User: A loop arginine marks this site on the target, a pyrrolo-quinoline quinone repeat domain-containing protein. How does this minibinder meet it?

Target sequence: MIGYTPETGATRRTALSTALEQAQGTVHEGIAHLMATGGTLTAVDLEAGEQLWSLETGLTRGSAPVSDGRHVYLTAPDGRLLAVDARSGRLAGHTPSRLGEAGTVAAALPAPVVADGRVYASAPDGTVFAVNGRDPGAW

Starting binder: SIIDAIMAKIGIRKVGEKDGNYIYRFDGKEYTYKEMVDVAEEKLKDKSLSKVDRRNFEKALNYFEFQAA

Here is the predicted structure of the unmutated complex.
Amino acid sequence: MIGYTPETGATRRTALSTALEQAQGTVHEGIAHLMATGGTLTAVDLEAGEQLWSLETGLTRGSAPVSDGRHVYLTAPDGRLLAVDARSGRLAGHTPSRLGEAGTVAAALPAPVVADGRVYASAPDGTVFAVNGRDPGAW
Amino acid sequence: SIIDAIMAKIGIRKVGEKDGNYIYRFDGKEYTYKEMVDVAEEKLKDKSLSKVDRRNFEKALNYFEFQAA
């Protein structure tokens, strides 16, 4: 629990490093995006050692994040692919759920993959699908 | 939870669950999480909000938008 770890001045950087080790995260051009098991997605400027923003997603089983510098992408257990603006921490777009007959998955889906401006994601229905990462508002 | 603490500071309280989705109470009325998007957006138009309350309503709005997605 990052927010309740006791800190002194000298231990603030240590607490941040520990949080990075305990969260699922990604780094893109010096910015880390960290997804805690409690559903808090946090952006950190690694050079400055400062938090840029946090988003309470409510996803206790959300995927690890991936970033292309413009958006941070993650999946929910119901197969939605979600894009968060990397600078603001605001939801930029999402796909509909993609449930198979079994419903939501019990474990987090794999992190999405970004390649050549496209985002590839796994869904609970067993499919892999792709979207244009440059326009999540259109998904 | 962190979001529960934020919501409590601005008078939003989780009071129940229907069809797997939480029900919230704010200003004497009950709302679904989808309705709370509209409630938070309308509240953010209030120019008299303190800086802290505005930030907390913004965090709540982002949370509810994420849930409504």

Reply: That is the target's Arg90, which hydrogen-bonds to binder Asn62. The binder lays its third helix across the target's strands and loops, with help from its first helix and its tail. All structures and outcomes here are computed, not measured, and may be mistaken.

User: For the first trial, how does p.Phe66Arg alter the binder's interaction with the target?

Reply: The predicted interaction is diminished. Binder Phe66, on the third helix, lies against target Thr57 and a cluster of leucines, including Leu55 and Leu91. The arginine variant has no reliable pose, plausibly because a charge suits this greasy patch poorly.

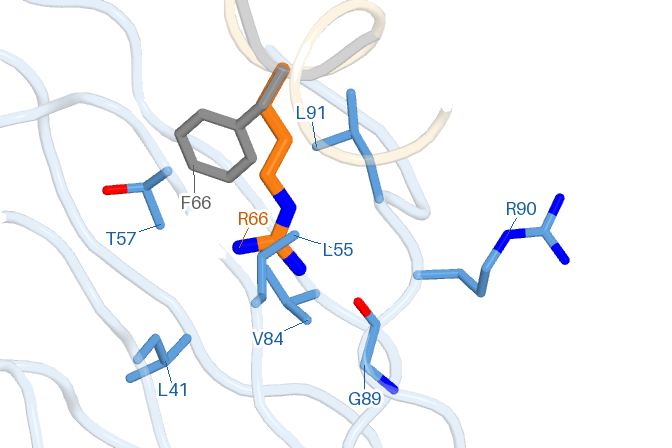
p.Phe66Arg laid onto the earlier pose near target Leu55, Thr57 and Leu91, with the old side chain gray, the new one orange and target residues blue. Dashes in these pictures mark polar contacts in a single prediction; some don't hold up in repeat predictions, and the text doesn't count them.

User: If we introduce p.Arg25Lys, should the binder improve?

Reply: No, expect no meaningful change. Binder Arg25, on the second strand, has no lasting target contact, and lysine keeps its charge. The variant's pose is uncertain, and the starting design stays.

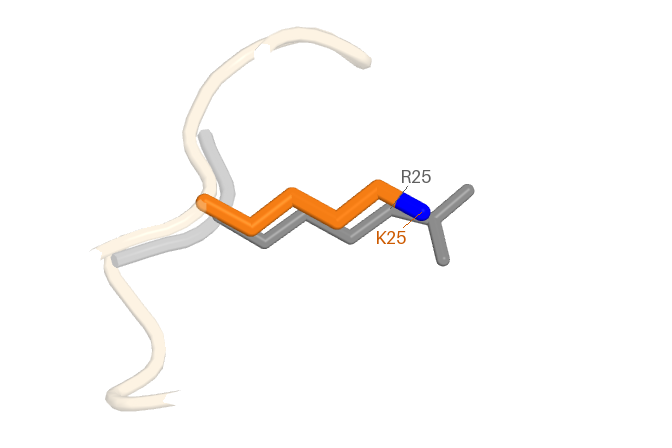
p.Arg25Lys, with no target residue close enough to draw.

User: With p.Glu65Tyr, does the binder hold on any differently?

Reply: Yes, it is predicted to lose hold. Binder Glu65, on the third helix, only grazes target Arg90 and Leu91. Tyrosine gives no dependable pose; losing a negative charge near the arginine may be the cost.

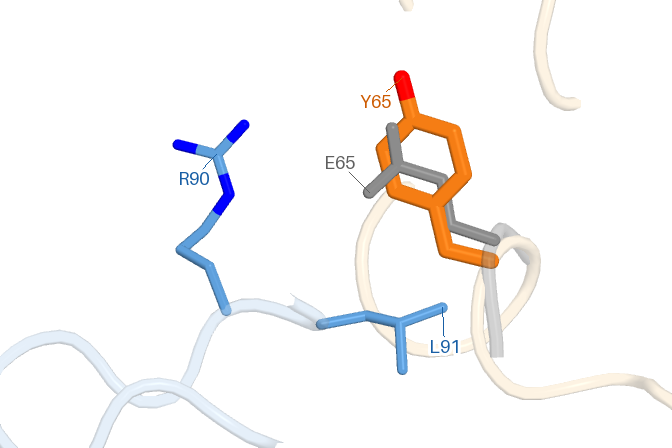
p.Glu65Tyr laid onto the earlier pose, beside target Arg90 and Leu91.

User: What is the expected affinity change for p.Ala69Trp?

Reply: A predicted decrease. Ala69 ends the binder, resting on target His94 while its backbone hydrogen-bonds to target Arg80. The variant cannot be placed reliably, perhaps because the large ring crowds that spot.

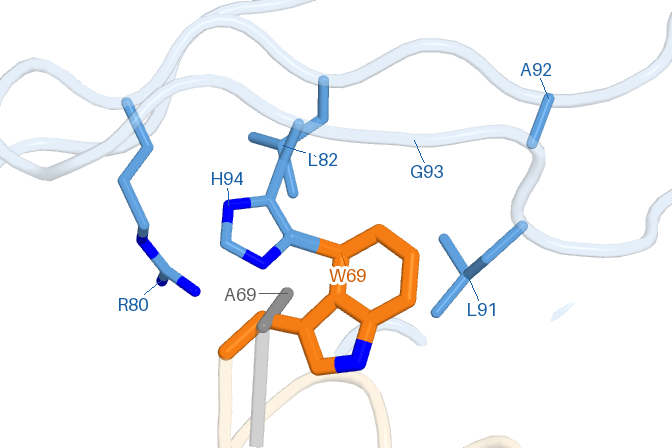
p.Ala69Trp near target Arg80, Leu82 and His94.

User: Which binds more strongly, p.Glu58Gln or the best design so far?

Reply: The variant appears stronger in the predictions. Binder Glu58, on the third helix, has no stable target contact. The neutral glutamine just brushes target Arg90, while binder Asn62 loses its hydrogen bond to that arginine. These contacts don't explain the gain, but the replacement is carried forward.

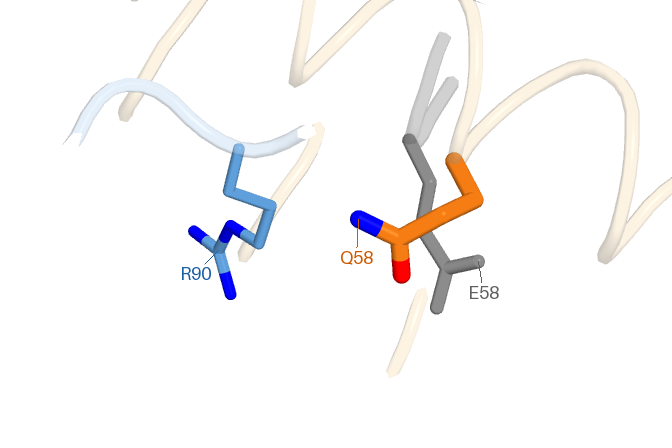
p.Glu58Gln beside target Arg90.

User: What does p.Gln67Tyr do to affinity?

Reply: It reduces predicted affinity. Binder Gln67, late in the third helix, hydrogen-bonds to the backbone of target Thr57. Tyrosine leaves the pose in doubt, and its rigid ring probably cannot reproduce the bond made by the flexible amide.

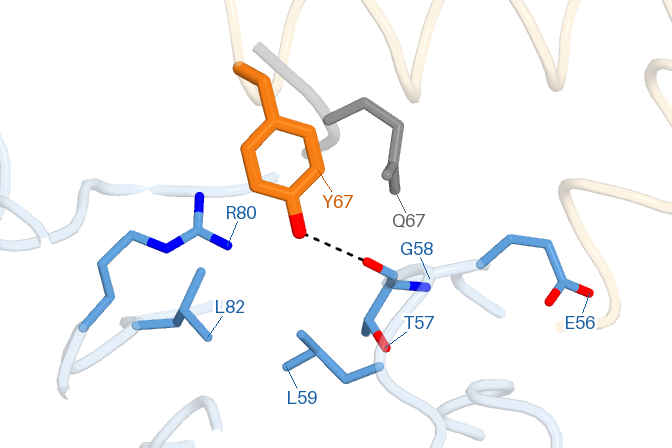
p.Gln67Tyr near target Glu56, Thr57 and Gly58.

User: How does p.Leu61Phe alter the interaction?

Reply: The modelled interaction is enhanced. On the binder's third helix, Leu61 hardly reaches target Arg90, whereas phenylalanine packs against it, as aromatic rings often do with arginine. Binder Asn62 also regains its hydrogen bond to Arg90, and binder Glu65 settles against target Leu91. This becomes the best design so far, with Gln58 retained.

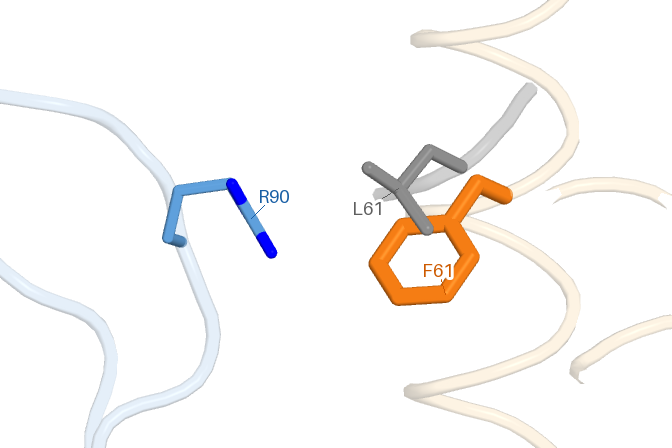
p.Leu61Phe beside target Arg90.

User: Should we expect an improvement from p.Lys59Gln?

Reply: No, the prediction is essentially unchanged. Binder Lys59, on the third helix, hydrogen-bonds to target Ser54; glutamine only skims Ser54 and Trp53. Binder Asn62 moves its hydrogen bond from target Arg90 to the Ser88 backbone, and both it and binder Glu65 lean on Arg90. Meanwhile binder Ile2 leaves target Glu56, and binder Tyr63 leaves target Thr57. The gains and losses may cancel, and Lys59 stays.

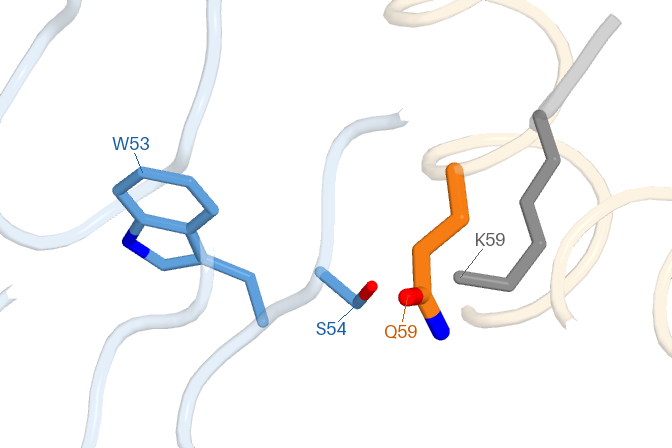
p.Lys59Gln near target Trp53 and Ser54.

User: Does swapping in p.Glu65Asp change the binder's hold?

Reply: Yes, its predicted hold is much weaker. In the best design so far, Glu65 forms a salt bridge with target Arg90 and lies against target Leu91. Aspartate keeps the charge yet yields no trustworthy pose, suggesting that glutamate's extra reach matters too.

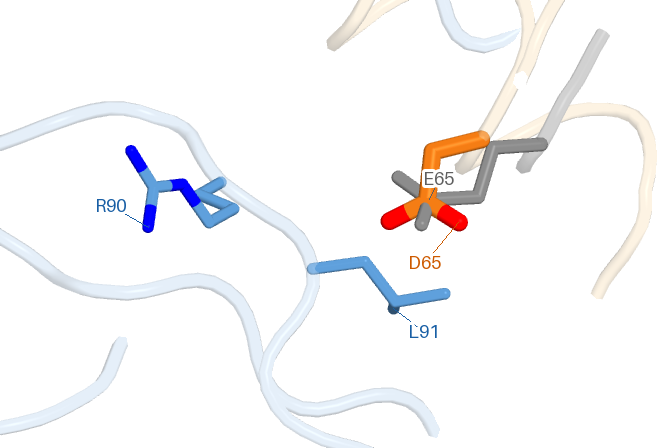
p.Glu65Asp beside target Arg90 and Leu91.

User: What affinity change is expected for p.Ala69His?

Reply: A large predicted decrease. Binder Ala69 still meets target His94 and, through its backbone, Arg80. Histidine, like tryptophan, gives no settled pose, so the binder's tip may lack room for a ring.

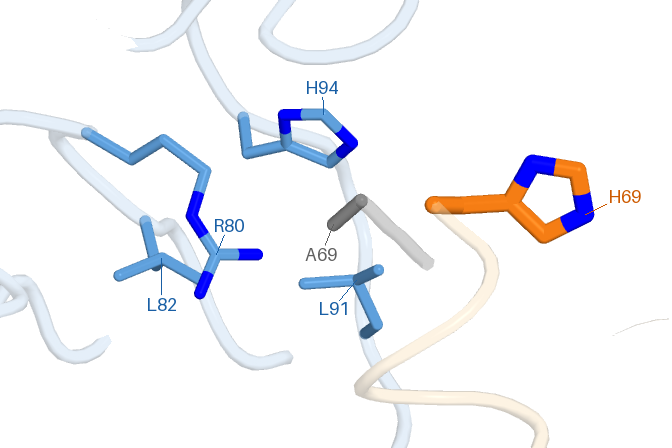
p.Ala69His near target Arg80, Leu82 and His94.

User: Between p.Asn62Lys and the best design so far, which is stronger?

Reply: The best design so far is predicted to bind far more strongly. Asn62, on the binder's third helix, hydrogen-bonds to target Arg90. Lysine instead bonds to the backbone of target Ser54 and lies on Leu55, while binder Lys59 loses its own bond to Ser54. The new contacts apparently fail to repay those losses, and a positive charge near Arg90 may also hurt.

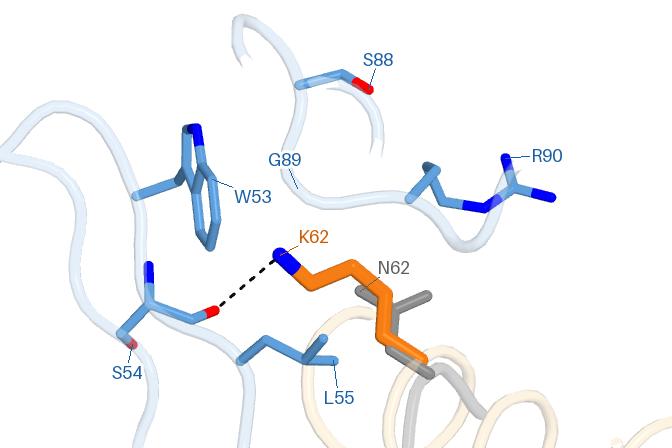
p.Asn62Lys among target Ser54, Leu55 and Arg90.

User: What does p.Tyr63Lys do to affinity?

Reply: It sharply reduces computed affinity. Binder Tyr63, on the third helix, covers target Glu56 and Thr57. Lysine could in principle pair with the glutamate, but no convincing pose emerges. The ring's flat surface probably matters more here than an opposite charge.

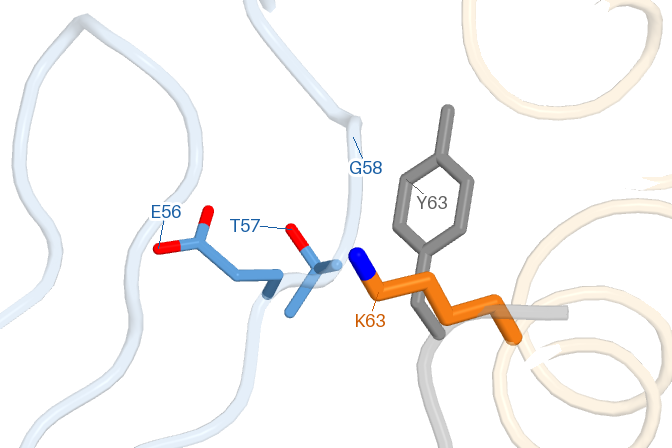
p.Tyr63Lys near target Glu56, Thr57 and Gly58.

User: How does p.Ile3Thr affect the interaction?

Reply: The predicted interaction is greatly diminished. Ile3, on the binder's first helix, rests against target Glu56. With the smaller, more polar threonine, the pose is unreliable. Isoleucine may supply needed nonpolar surface against the glutamate's carbon chain, or help seat its own helix.

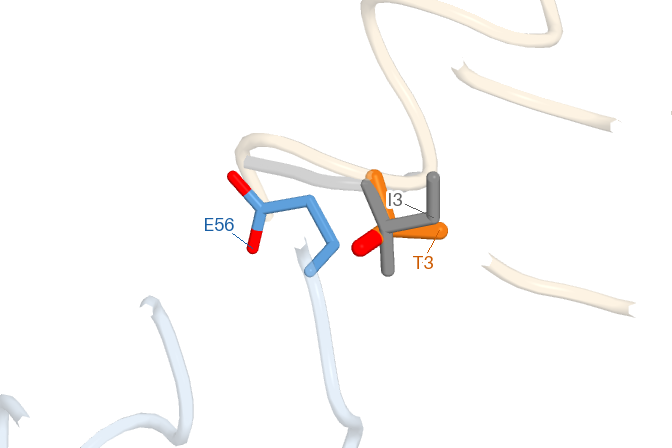
p.Ile3Thr beside target Glu56.

User: Would p.Tyr63Trp be expected to improve the binder?

Reply: No, expect a steep decline. Tryptophan keeps an aromatic ring where binder Tyr63 meets target Glu56 and Thr57, yet the variant has no secure pose. Size and shape seem to count as well as aromatic character.

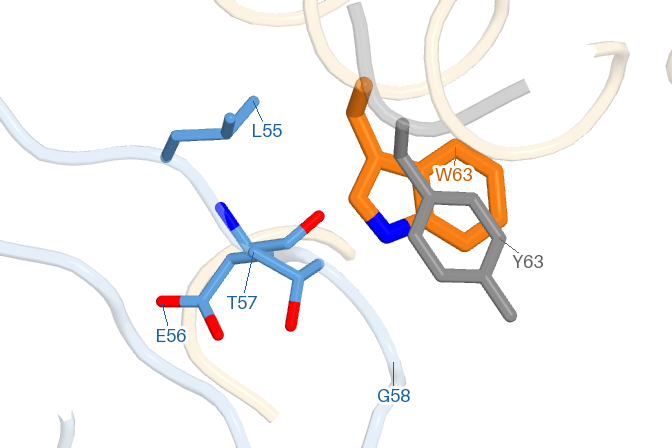
p.Tyr63Trp near target Leu55, Glu56, Thr57 and Gly58.

User: Does the binder hold on differently with p.Phe61Val?

Reply: Yes, it loses hold in the model. Binder Phe61 packs against target Arg90, which valine scarcely reaches. Binder Glu41 gains a salt bridge to Arg90, but binder Glu65 slips off target Leu91. As with leucine, a side chain smaller than the ring seems to cover the arginine too little.

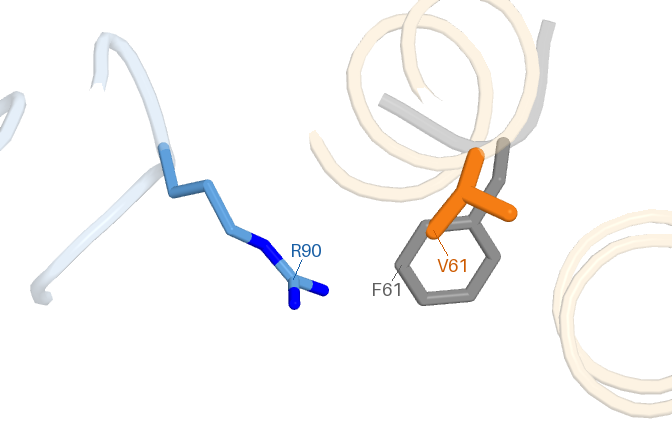
p.Phe61Val beside target Arg90.

User: What is the expected affinity change for p.Phe66Val?

Reply: A large predicted increase. Binder Phe66 contacts target Leu55, Thr57, Leu59, Leu82 and Leu91. Valine keeps the contact with Thr57 and gives up the leucines, while its backbone hydrogen-bonds to target Arg80. The contacts alone hardly explain so large a gain. Possibly a compact, nonpolar side chain lets the helix sit better than either phenylalanine or arginine does. The replacement joins Gln58 and Phe61 in the best design so far.

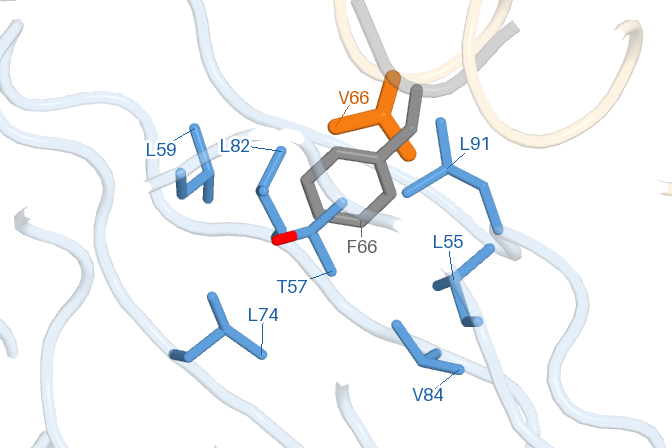
p.Phe66Val among target Leu55, Thr57, Leu59, Leu82 and Leu91.

User: Which binds more strongly, p.Tyr63Ser or the best design so far?

Reply: The best design so far, by a wide predicted margin. Binder Tyr63 now spans target Glu56, Thr57 and Gly58. Serine keeps a hydroxyl but drops the ring, and its pose is uncertain. Together with lysine and tryptophan, this suggests a close fit to tyrosine's shape.

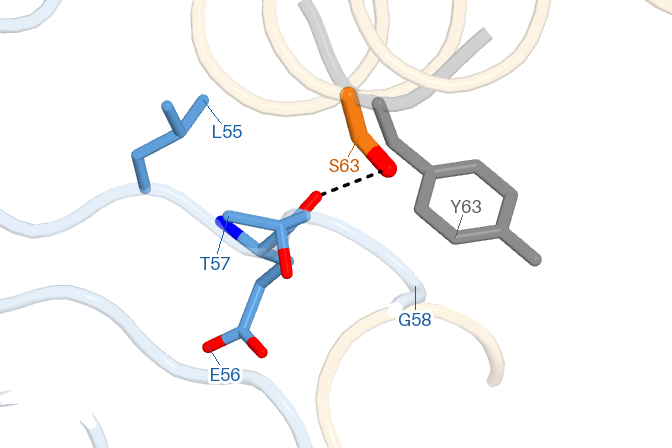
p.Tyr63Ser near target Glu56, Thr57 and Gly58.

User: What does p.Glu65Val do to affinity?

Reply: It lowers predicted affinity greatly. Binder Glu65 pairs with target Arg90 and lies on Leu91; valine cannot form that salt bridge and gives no reliable pose. Tyrosine and valine lack the charge and aspartate lacks the length, so both are probably needed.

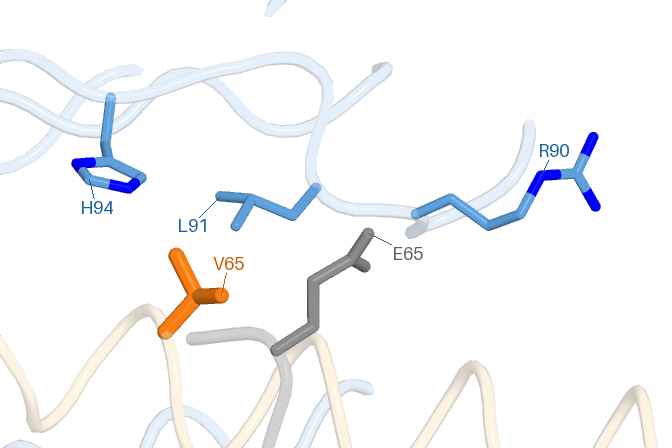
p.Glu65Val near target Arg90, Leu91 and His94.

User: Which design comes out best overall?

Reply: The one carrying p.Glu58Gln, p.Leu61Phe and p.Phe66Val. It is predicted to bind far better than the starting design, and its interface is modelled with confidence.

Final binder: SIIDAIMAKIGIRKVGEKDGNYIYRFDGKEYTYKEMVDVAEEKLKDKSLSKVDRRNFQKAFNYFEVQAA

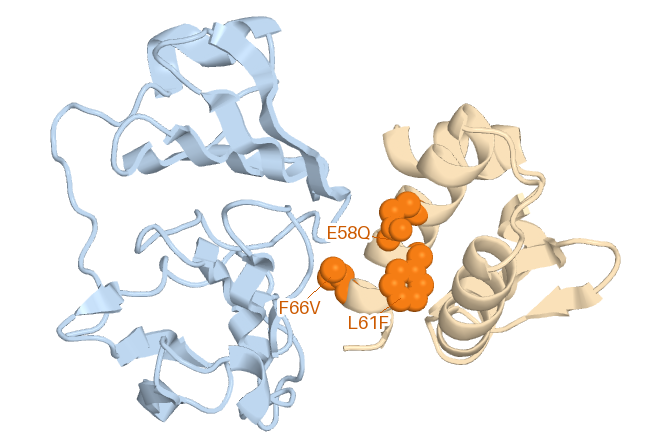
The whole final complex, with the target pale blue, the binder pale orange and the side chains that differ from the start as orange spheres.

User: So what does this target want from a binder?

Reply: Around target Arg90, the predictions favor an aromatic ring at binder position 61, a neutral hydrogen-bonding asparagine at 62, and a full-length glutamate at 65 that also lies on target Leu91. They prefer glutamine to glutamate at 58, for unclear reasons.

Along target Glu56 to Gly58, they favor the binder's nonpolar Ile3, the flat ring of Tyr63, a compact nonpolar Val66, and Gln67 bonding to the Thr57 backbone. A small Ala69 suits the spot by target Arg80 and His94. Binder Ile2 and Lys59 also touch the target, though glutamine does about as well at 59.

The predictions disfavor positive charges at binder positions 62, 63 and 66, rings at 67 and 69, threonine at 3, a shorter or uncharged side chain at 65, and shrinking the ring at 61 or resizing it at 63. As position 66 suggests, a side chain that touches more of the target need not give better predicted binding.